Target, a DUF4176 domain-containing protein from Bacillales: MNEQFQSRSIDKGNDLLPIGTVLKIDGVEPFIMIYGRKQNQVDGDGKMWDYVGCPYPQGHLSTNTNLFFQHEDIAEVVFKGFETEGELAFRKELDRLLATKDV

Starting binder, a nanobody (VHH): QVQLVETGGGLVQPGGSLRLSCTASGFTFDNYAMNWVRQAPGKGLEWLSGIDGGGFIKYYADSVKGRFTISRDNAKNTLYLQMNSLQPDDTAVYFCAKDKKTNFFGGTIDALDIWGQGTQVTVSS

In silico complex, binder last:
């Protein structure tokens, strides 16, 4: 049984989502896949973005095909990326390091 | 010389459709996100839709989602807006505009650096 791969609504929660997560943003076509987290835009104002994503299934084709967004922009998680103990630990470490950087 | 020229506006009945075109010159078109913005009589600017440089990520304001479709043909340096189910409150001057950034999350008029002169759309019985 492959129920873990069924397309259905997944609570996004409050924690940073793993790399490979596929999601929907209201008003945005297509589905977006996360491939980076906690990134600054090169030509931005220094703003830290929770995520950088690419169109799904097309993937990261070039810098012309990515999207920077925040956790709050996510309307629906379609597929949650692979989580290991290492992923969960790294996620907590990212949150800790960035919280002290803001202080 | 950087230029954006909109065409395809006109008079249409409620429920009708129009397709706007915007031809770009003087810059590398497929490097930049492109946008449609409108201004109704006596109103401010309303951002409608954006599309990434590659044409894969499309973004819509709630007011036009499901009715309008943005697209681009990078070989022809042309941006399009297909407008369906038009209503009288869609009456406006429609502008195409270039985003100053290549990989931007759209919806911000302040990020738009080059604008066309606009094309009038009038929806009336």
């Amino acid at each position: 049984m492959n129920e873990q791969f069924q397309s259905r609504s997944i609570d996004k929660g409050n924690d940073l989502l793993p790399i490979g997560t596929v999601l929907k943003i209201d008003g945005v076509e297509p589905f977006i896949m996360i491939y980076g987290r906690k990134q600054n835009q090169v030509d931005g104002d220094g703003k830290m973005w929770d995520y950088v994503g690419c169109p799904y299934p097309q993937g990261h084709l070039s810098t012309n095909t990515n999207l920077f967004f925040q956790h709050e922009d996510i309307a629906e998680v379609v597929f949650k990326g692979f989580e290991t103990e290492g992923e969960l630990a790294f996620r907590k470490e990212l949150d800790r390091l960035l919280a002290t950087k803001d202080v | 010389q950087v230029q954006l020229v909109e065409t395809g506006g006109g008079l249409v009945q409620p429920g009708g459709s129009l397709r706007l075109s915007c031809t770009a010159s003087g810059f590398t078109f497929d490097n930049y996100a492109m946008n449609w913005v409108r201004q109704a009589p006596g109103k401010g600017l309303e951002w409608l839709s954006g599309i990434d440089g590659g044409g894969f990520i499309k973004y819509y304001a709630d007011s036009v989602k499901g009715r309008f479709t943005i697209s681009r043909d990078n070989a022809k340096n042309t941006l399009y807006l297909q407008m369906n189910s038009l209503q009288p409150d869609d009456t406006a001057v429609y502008f195409c505009a270039k985003d100053k950034k290549t990989n931007f999350f759209g919806g911000t008029i302040d990020a738009l650096d080059i604008w066309g002169q606009g094309t009038q759309v009038t929806v009336s019985s």

The site consisted mostly of target loops, along with strand residues such as Ile32 and Leu67. The binder's CDR2 lay against target Val28, Glu29, Ile32 and Pro55, its CDR3 reached Gln41, Asn66 and Leu67, and its CDR1 met Asn64. Numbering is sequential along each chain and follows no antibody scheme.

All structures and binding changes here were predicted by computation, not observed in experiments. Each trial modified the incumbent, the best design up to that point. Substitutions always refer to the binder.

## Trial 1: positions 52, 56 and 58

Asp52Phe/Phe56Asn/Lys58Gln altered CDR2. Asp52 had grazed target Asn64 and Thr65, Phe56 had rested against Pro55, Gln58, Leu61 and Thr65, and Lys58 had shared a backbone hydrogen bond with Glu29. With these substitutions in place, the target was predicted to be engaged worse than by the starting design. No reliable bound structure emerged. Losing the aromatic ring at 56 was a plausible cause, though it was not tested alone.

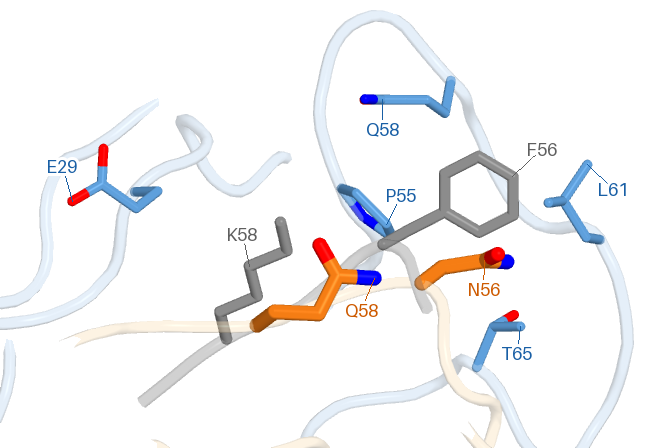
Phe56Asn/Lys58Gln, with old side chains in gray, new ones in orange, and target Glu29, Pro55, Gln58, Leu61 and Thr65 in blue. In every panel, a dashed line is a polar contact in that particular model; the text follows the consensus of the predictions, so the two can differ.

## Trial 2: positions 52 and 101

Asp52Ser/Lys101Asn replaced marginal contacts: Asp52 with target Asn64 and Thr65, and CDR3's Lys101 with Asp43 and Gly44. Carrying both, the binder was essentially unchanged in predicted binding, and the incumbent stayed. Ser52 only brushed Asn64, while Asn101 settled against Gln41 without evident net benefit.

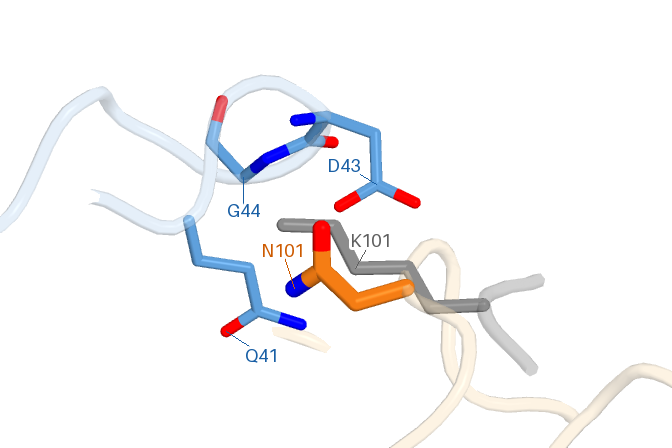
Lys101Asn beside target Gln41, Asp43 and Gly44.

## Trial 3: position 57

Ile57Leu changed a CDR2 side chain that sat against target Ile32 and Pro55. When it went into the binder, predicted affinity fell, and the complex could not be modelled with confidence. Since leucine matches isoleucine in size and is similarly nonpolar, this hydrophobic patch probably depended on where the side chain branched.

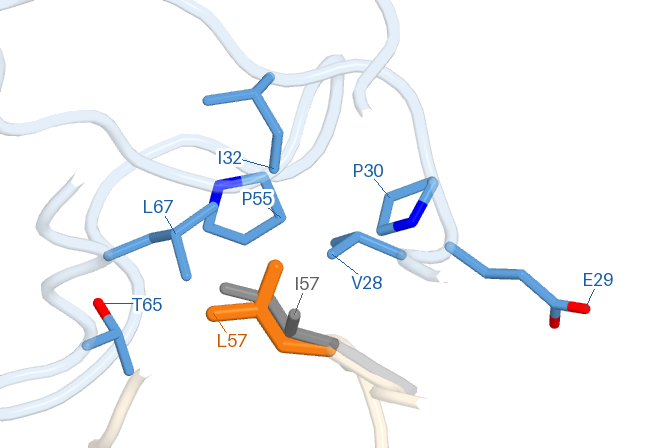
Ile57Leu among target Val28, Ile32, Pro55 and Leu67.

## Trial 4: positions 57, 103 and 104

Ile57Leu/Asn103Glu/Phe104Trp combined that substitution with CDR3 changes. Asn103 had hydrogen-bonded through its backbone to target Gln41 and leaned on Asn66, while Phe104 had skimmed Gln41 and Leu67. Our model suggested that the combination hindered recognition. It gave no dependable geometry, and Ile57Leu alone might have accounted for the loss.

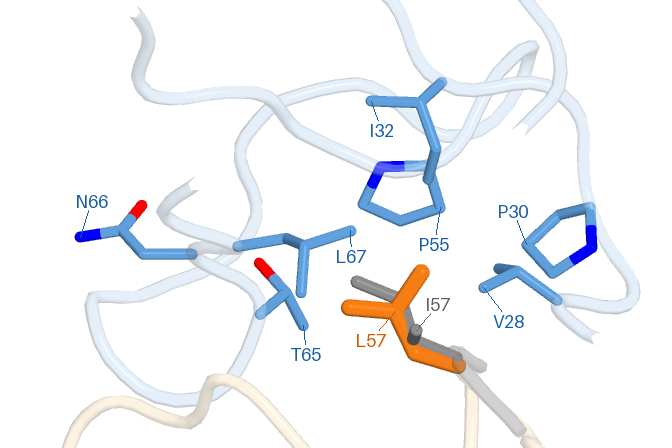
Ile57Leu with target Ile32, Pro55, Asn66 and Leu67.

## Trial 5: positions 53, 58 and 101

Before Gly53His/Lys58Asp/Lys101Arg, Gly53 had lightly touched target Asn64, Lys58 had paired its backbone with Glu29, and Lys101 had grazed Asp43 and Gly44. The variant was computed to engage the target less well than the incumbent and could not be placed reliably. Crowding at 53 or repulsion between Asp58 and target Glu29 may have contributed.

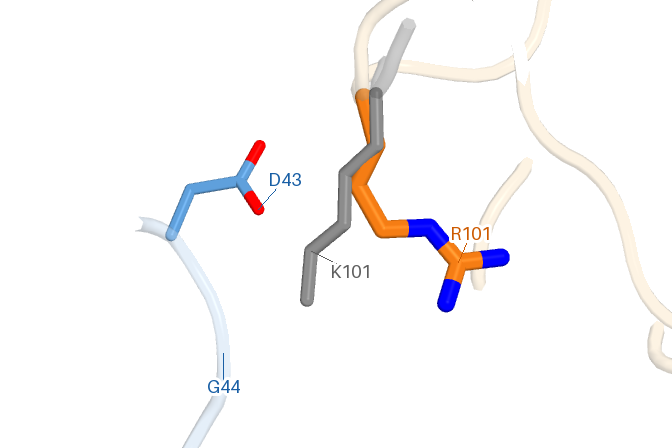
Lys101Arg near target Asp43 and Gly44, with the variant laid onto the earlier design's pose.

## Trial 6: position 59

Tyr59Phe removed the hydroxyl from a CDR2 ring resting on target Val28. The binder's predicted binding was about level with the incumbent's, and the substitution was not kept. Phe59 still met Val28 and also reached Leu67, suggesting that the hydroxyl was dispensable here.

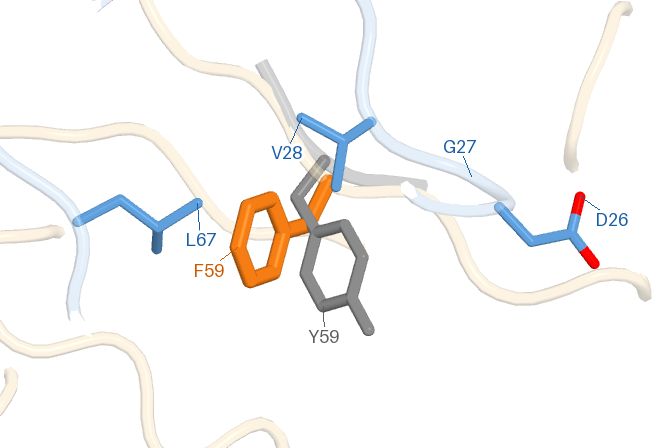
Tyr59Phe beside target Gly27, Val28 and Leu67.

## Trial 7: position 101

Lys101Ala shortened the CDR3 lysine that had scarcely reached target Asp43 and Gly44. With alanine introduced, predicted affinity rose, and this variant became the incumbent.

Ala101 lay against target Gln41, binder Asn103 gained packing against Gln41 and Phe68, and the backbone of binder Phe104 bonded to Asn66, although binder Phe105 left Leu67. Asparagine at 101 had also met Gln41 without a net gain, so the benefit probably came from a small side chain letting the loop settle closer.

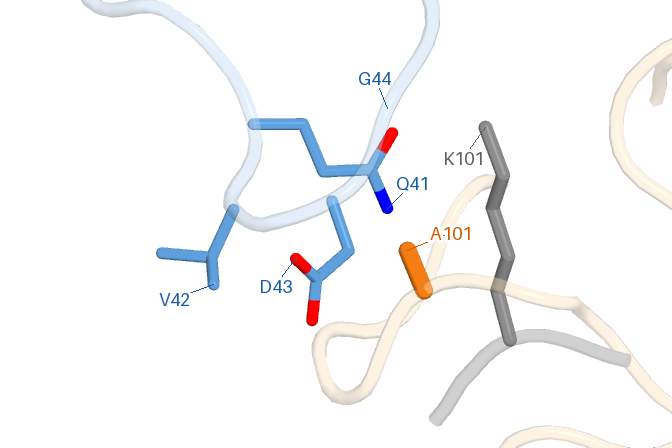
Lys101Ala against target Gln41, Val42, Asp43 and Gly44.

## Trial 8: positions 31 and 54

Asn31Thr/Gly54His changed a CDR1 and a CDR2 residue that both brushed target Asn64, with Gly54 also near Thr65. The model indicated poorer recognition than with the incumbent. No trustworthy structure was available to explain this, though histidine may have been too bulky for the turn.

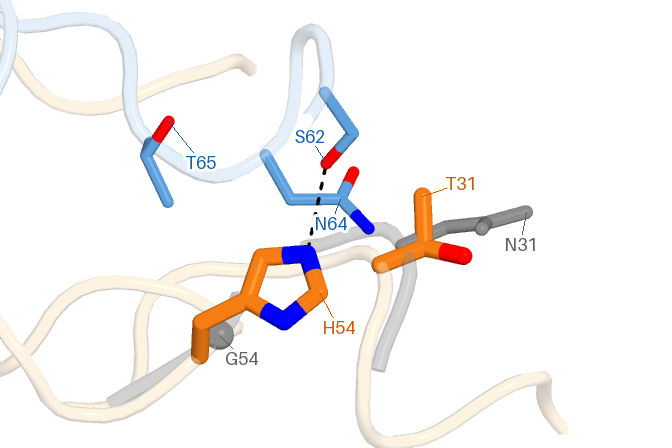
Asn31Thr/Gly54His around target Ser62, Asn64 and Thr65.

## Trial 9: positions 101, 102 and 104

Ala101Asn/Thr102Arg/Phe104Met reworked CDR3. Ala101 had rested on target Gln41, Thr102 had skimmed Val42, Asp43, Thr63 and Asn64, and Phe104 had contacted Leu67 while its backbone bonded to Asn66. With these in place, modelled engagement was worse than the incumbent's.

Arg102 formed a salt bridge with Asp43 and a backbone hydrogen bond to Gln41, and Met104 lay against Trp49. However, Asn101 hardly reached Gln41, and binder Asn103 lost its hold on Gln41 and Phe68. The new charge pair apparently could not offset a less well seated loop.

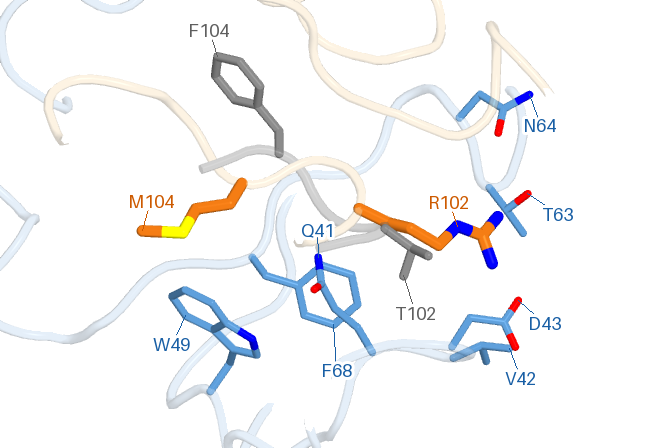
Thr102Arg/Phe104Met near target Gln41, Asp43 and Trp49, with the old binder laid onto the new pose.

## Trial 10: positions 30, 57 and 103

Asp30Thr/Ile57Thr/Asn103Asp spanned all three CDRs. Asp30's backbone had bonded to target Asn64, and Ile57 had nestled among Ile32, Pro55, Asn66 and Leu67. Asn103 had hydrogen-bonded to Gln41 and Thr63 while touching Asn66 and Phe68. Carrying this set, the binder was severely impaired in predicted binding, with no credible bound arrangement. A smaller, polar residue in the hydrophobic patch and a charge at 103 were both plausible causes.

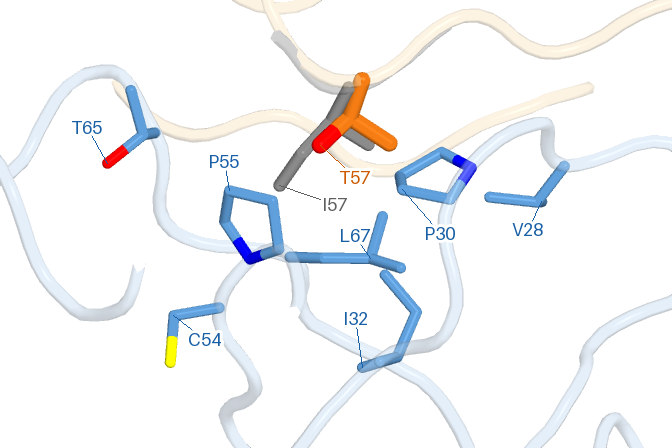
Ile57Thr among target Val28, Ile32, Pro55 and Leu67.

## Trial 11: positions 103 and 105

Asn103Gly/Phe105Ile removed the asparagine side chain lying among target Gln41, Thr63, Asn66 and Phe68, and replaced a ring resting on Gln41 and Trp49. When the pair went in, predicted affinity rose sharply, and both were carried forward.

Gly103 kept the backbone bond to Gln41, Ile105 retained the ring's partners, and binder Thr102 gained its own backbone bond to Gln41. Glycine may have let the main chain fit the target more closely, but the contributions of the two substitutions were not separated.

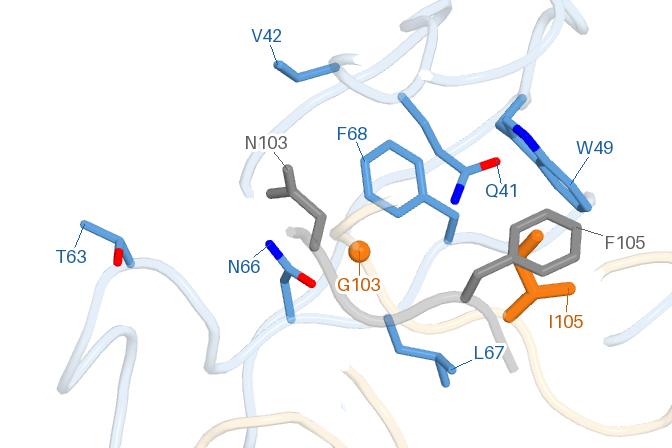
Asn103Gly/Phe105Ile with target Gln41, Trp49, Asn66 and Phe68.

## Trial 12: positions 102, 104 and 106

Thr102Asn/Phe104Met/Gly106Leu changed the neighboring positions. Thr102's backbone had bonded to target Gln41, Phe104 had lain on Leu67 with backbone bonds to Asn66 and Phe68, and Gly106 had lacked a steady partner. With this set in place, the target was predicted to be engaged better, making the variant the incumbent.

Asn102 hydrogen-bonded to Thr63 and Asn64. Met104 paired backbone to backbone with Asn66 and Phe68 while covering Leu67, and Leu106 reached Ile25, Leu67 and Asp73. Binder Ile57 lost contact with Asn66. The added nonpolar burial and polar bonds could both have helped.

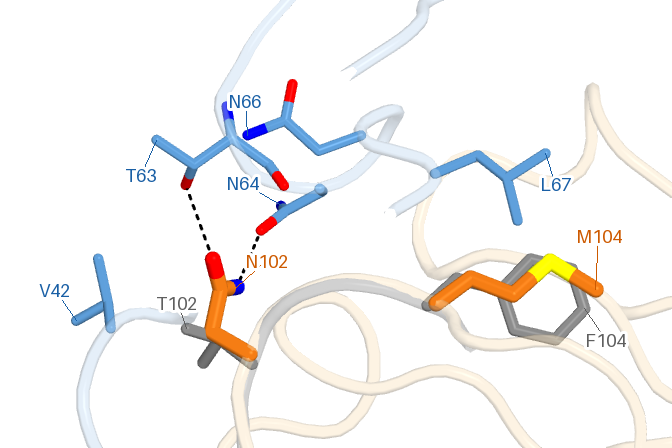
Thr102Asn/Phe104Met beside target Thr63, Asn64, Asn66 and Leu67.

## Trial 13: positions 52 and 59

Asp52Leu/Tyr59Phe replaced an aspartate grazing target Asn64 and Thr65 and a tyrosine lying on Gly27 and Val28. The resulting binder was impaired in computed binding. Leu52 reached Leu67 and Phe59 kept Val28, but despite some gains elsewhere, binder Gly53 lost its backbone bond to Asn64 and binder Asn102 let go of Thr63. Tyr59Phe had been neutral in an earlier background, making leucine the likelier cause.

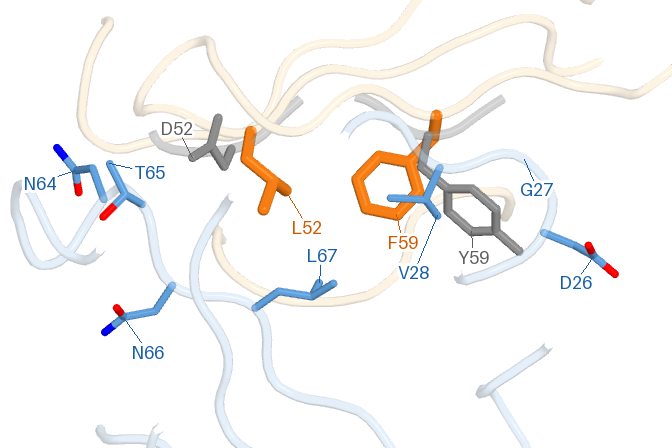
Asp52Leu/Tyr59Phe with target Gly27, Val28, Asn64 and Leu67.

## Trial 14: positions 31 and 105

Asn31Ser/Ile105Val trimmed side chains that had, respectively, brushed target Asn64 and rested on Trp49. Modelled affinity held, and the incumbent was retained. Both contacts persisted, suggesting that a smaller branched residue sufficed against Trp49.

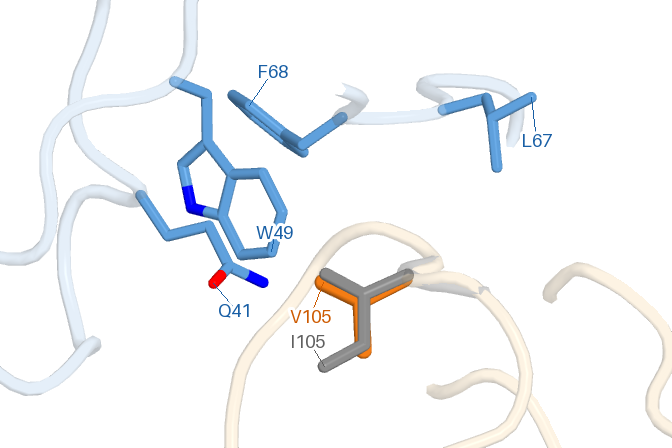
Ile105Val near target Gln41, Trp49, Leu67 and Phe68.

## Trial 15: position 103

Gly103Val added a branched side chain where the binder's backbone bonded to target Gln41. When valine went in, predicted affinity fell steeply. Val103 pressed against Gln41 and Phe68, but the backbone bond disappeared, as did binder Asn102's bonds to Thr63 and Asn64. Valine's bulk or restricted backbone angles probably displaced this stretch of CDR3.

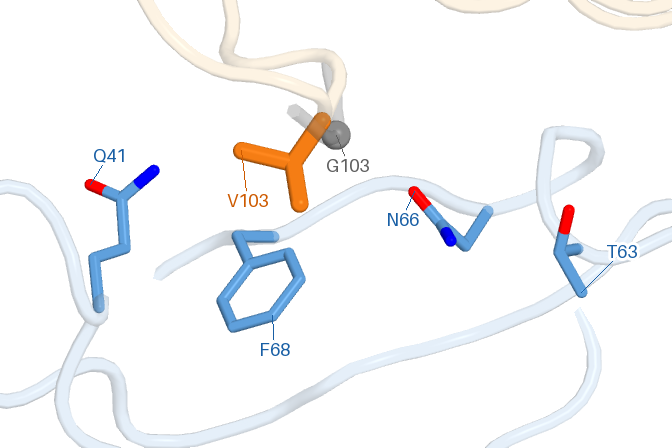
Gly103Val among target Gln41, Thr63, Asn66 and Phe68.

## Trial 16: positions 30 and 106

Before Asp30Asn/Leu106Arg, Asp30's backbone had bonded to target Asn64, and Leu106 had sat against Ile25, Leu67 and Asp73. Our model suggested that the pair weakened recognition. Asn30 preserved the backbone bond, whereas Arg106 traded leucine's packing for a salt bridge with Asp73, and binder Asn102 lost Thr63 and Asn64. The salt bridge seemed a poor exchange for nonpolar contact.

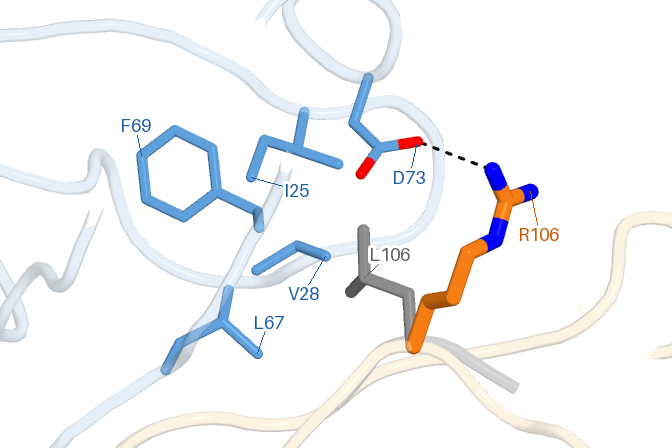
Leu106Arg with target Ile25, Leu67, Phe69 and Asp73.

## Trial 17: position 54

Gly54Asp changed a CDR2 glycine whose backbone paired with that of target Asn64. With it in place, the target was predicted to be engaged about as well as by the incumbent, which stayed. Asp54 hydrogen-bonded to Ser62 and Asn64 and touched Thr65, while binder Phe56 lost Thr65 and binder Gly103 lost its bond to Gln41. Gains and losses apparently cancelled.

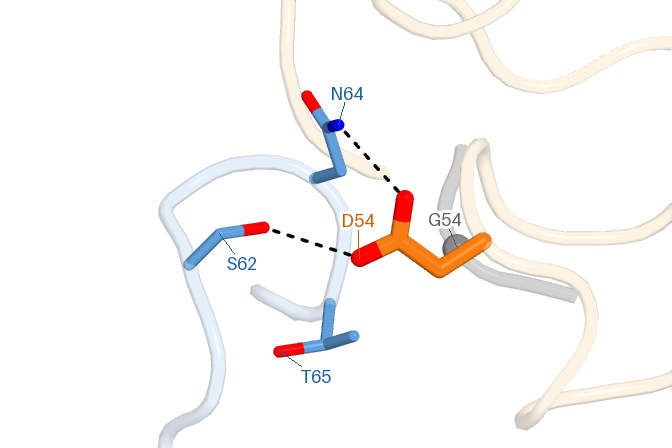
Gly54Asp beside target Ser62, Asn64 and Thr65.

## Trial 18: positions 58 and 59

Lys58Pro/Tyr59Asp replaced the backbone partner of target Glu29 and the ring covering Gly27 and Val28. Carrying both, the binder was greatly impaired in predicted binding, and its placement was uncertain. Proline lacks a backbone amide hydrogen and aspartate cannot supply aromatic packing, so either might have undone this edge of the interface.

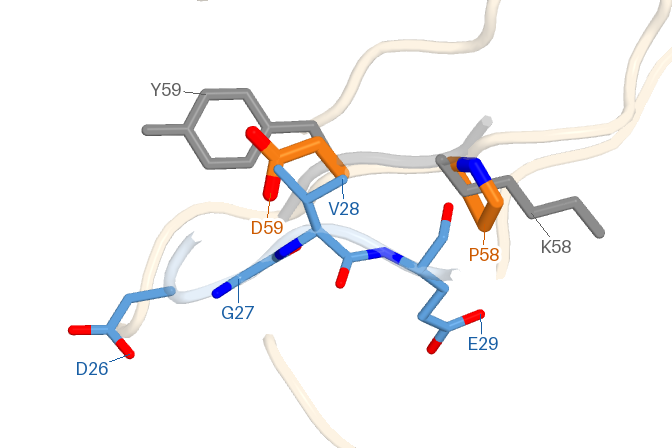
Lys58Pro/Tyr59Asp near target Gly27, Val28 and Glu29, with the variant laid onto the earlier design's pose.

## The best design and what the predictions favored

The best design overall came from trial 12: QVQLVETGGGLVQPGGSLRLSCTASGFTFDNYAMNWVRQAPGKGLEWLSGIDGGGFIKYYADSVKGRFTISRDNAKNTLYLQMNSLQPDDTAVYFCAKDKANGMILGTIDALDIWGQGTQVTVSS

It carried Lys101Ala/Thr102Asn/Asn103Gly/Phe104Met/Phe105Ile/Gly106Leu and was predicted to bind far better than the starting design, with a confidently modelled interface.

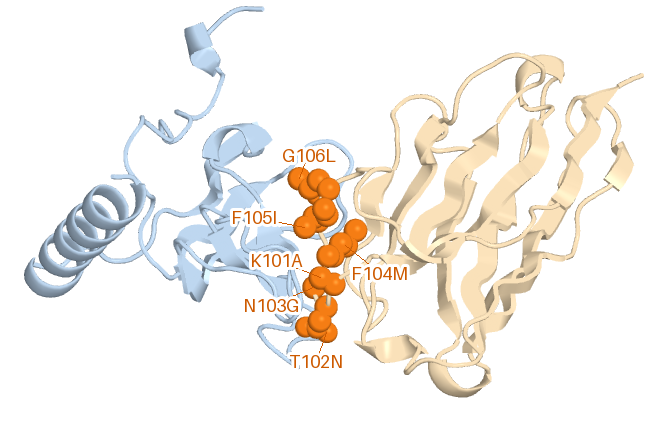
The whole final complex, with the target in pale blue, the binder in pale orange and side chains that differ from the start as orange spheres.

In CDR2, the predictions favored keeping Phe56 and Ile57 on the patch around target Pro55, and an aromatic ring at 59 against Val28. Backbone hydrogen bonds tied binder positions 58 and 60 to target Glu29 and Gly27, and positions 30, 53 and 54 to Asn64.

In CDR3, they favored small residues beside target Gln41: alanine at 101 and especially glycine at 103. A branched nonpolar residue at 105 suited Trp49. Asn102, Met104 and Leu106 were favored as a group, supplying hydrogen bonds to target Thr63 and Asn64, backbone pairing with Asn66 and Phe68, and nonpolar cover for Ile25 and Leu67.

The predictions disfavored leucine at 57 and valine at 103 individually. Combinations that put bulk at 52 to 54, polar residues at 56 or 57, proline at 58 with aspartate at 59, or acids at 103 also fared poorly. New salt bridges to target Asp43 or Asp73 brought no predicted advantage when CDR3 gave up its existing packing and hydrogen bonds.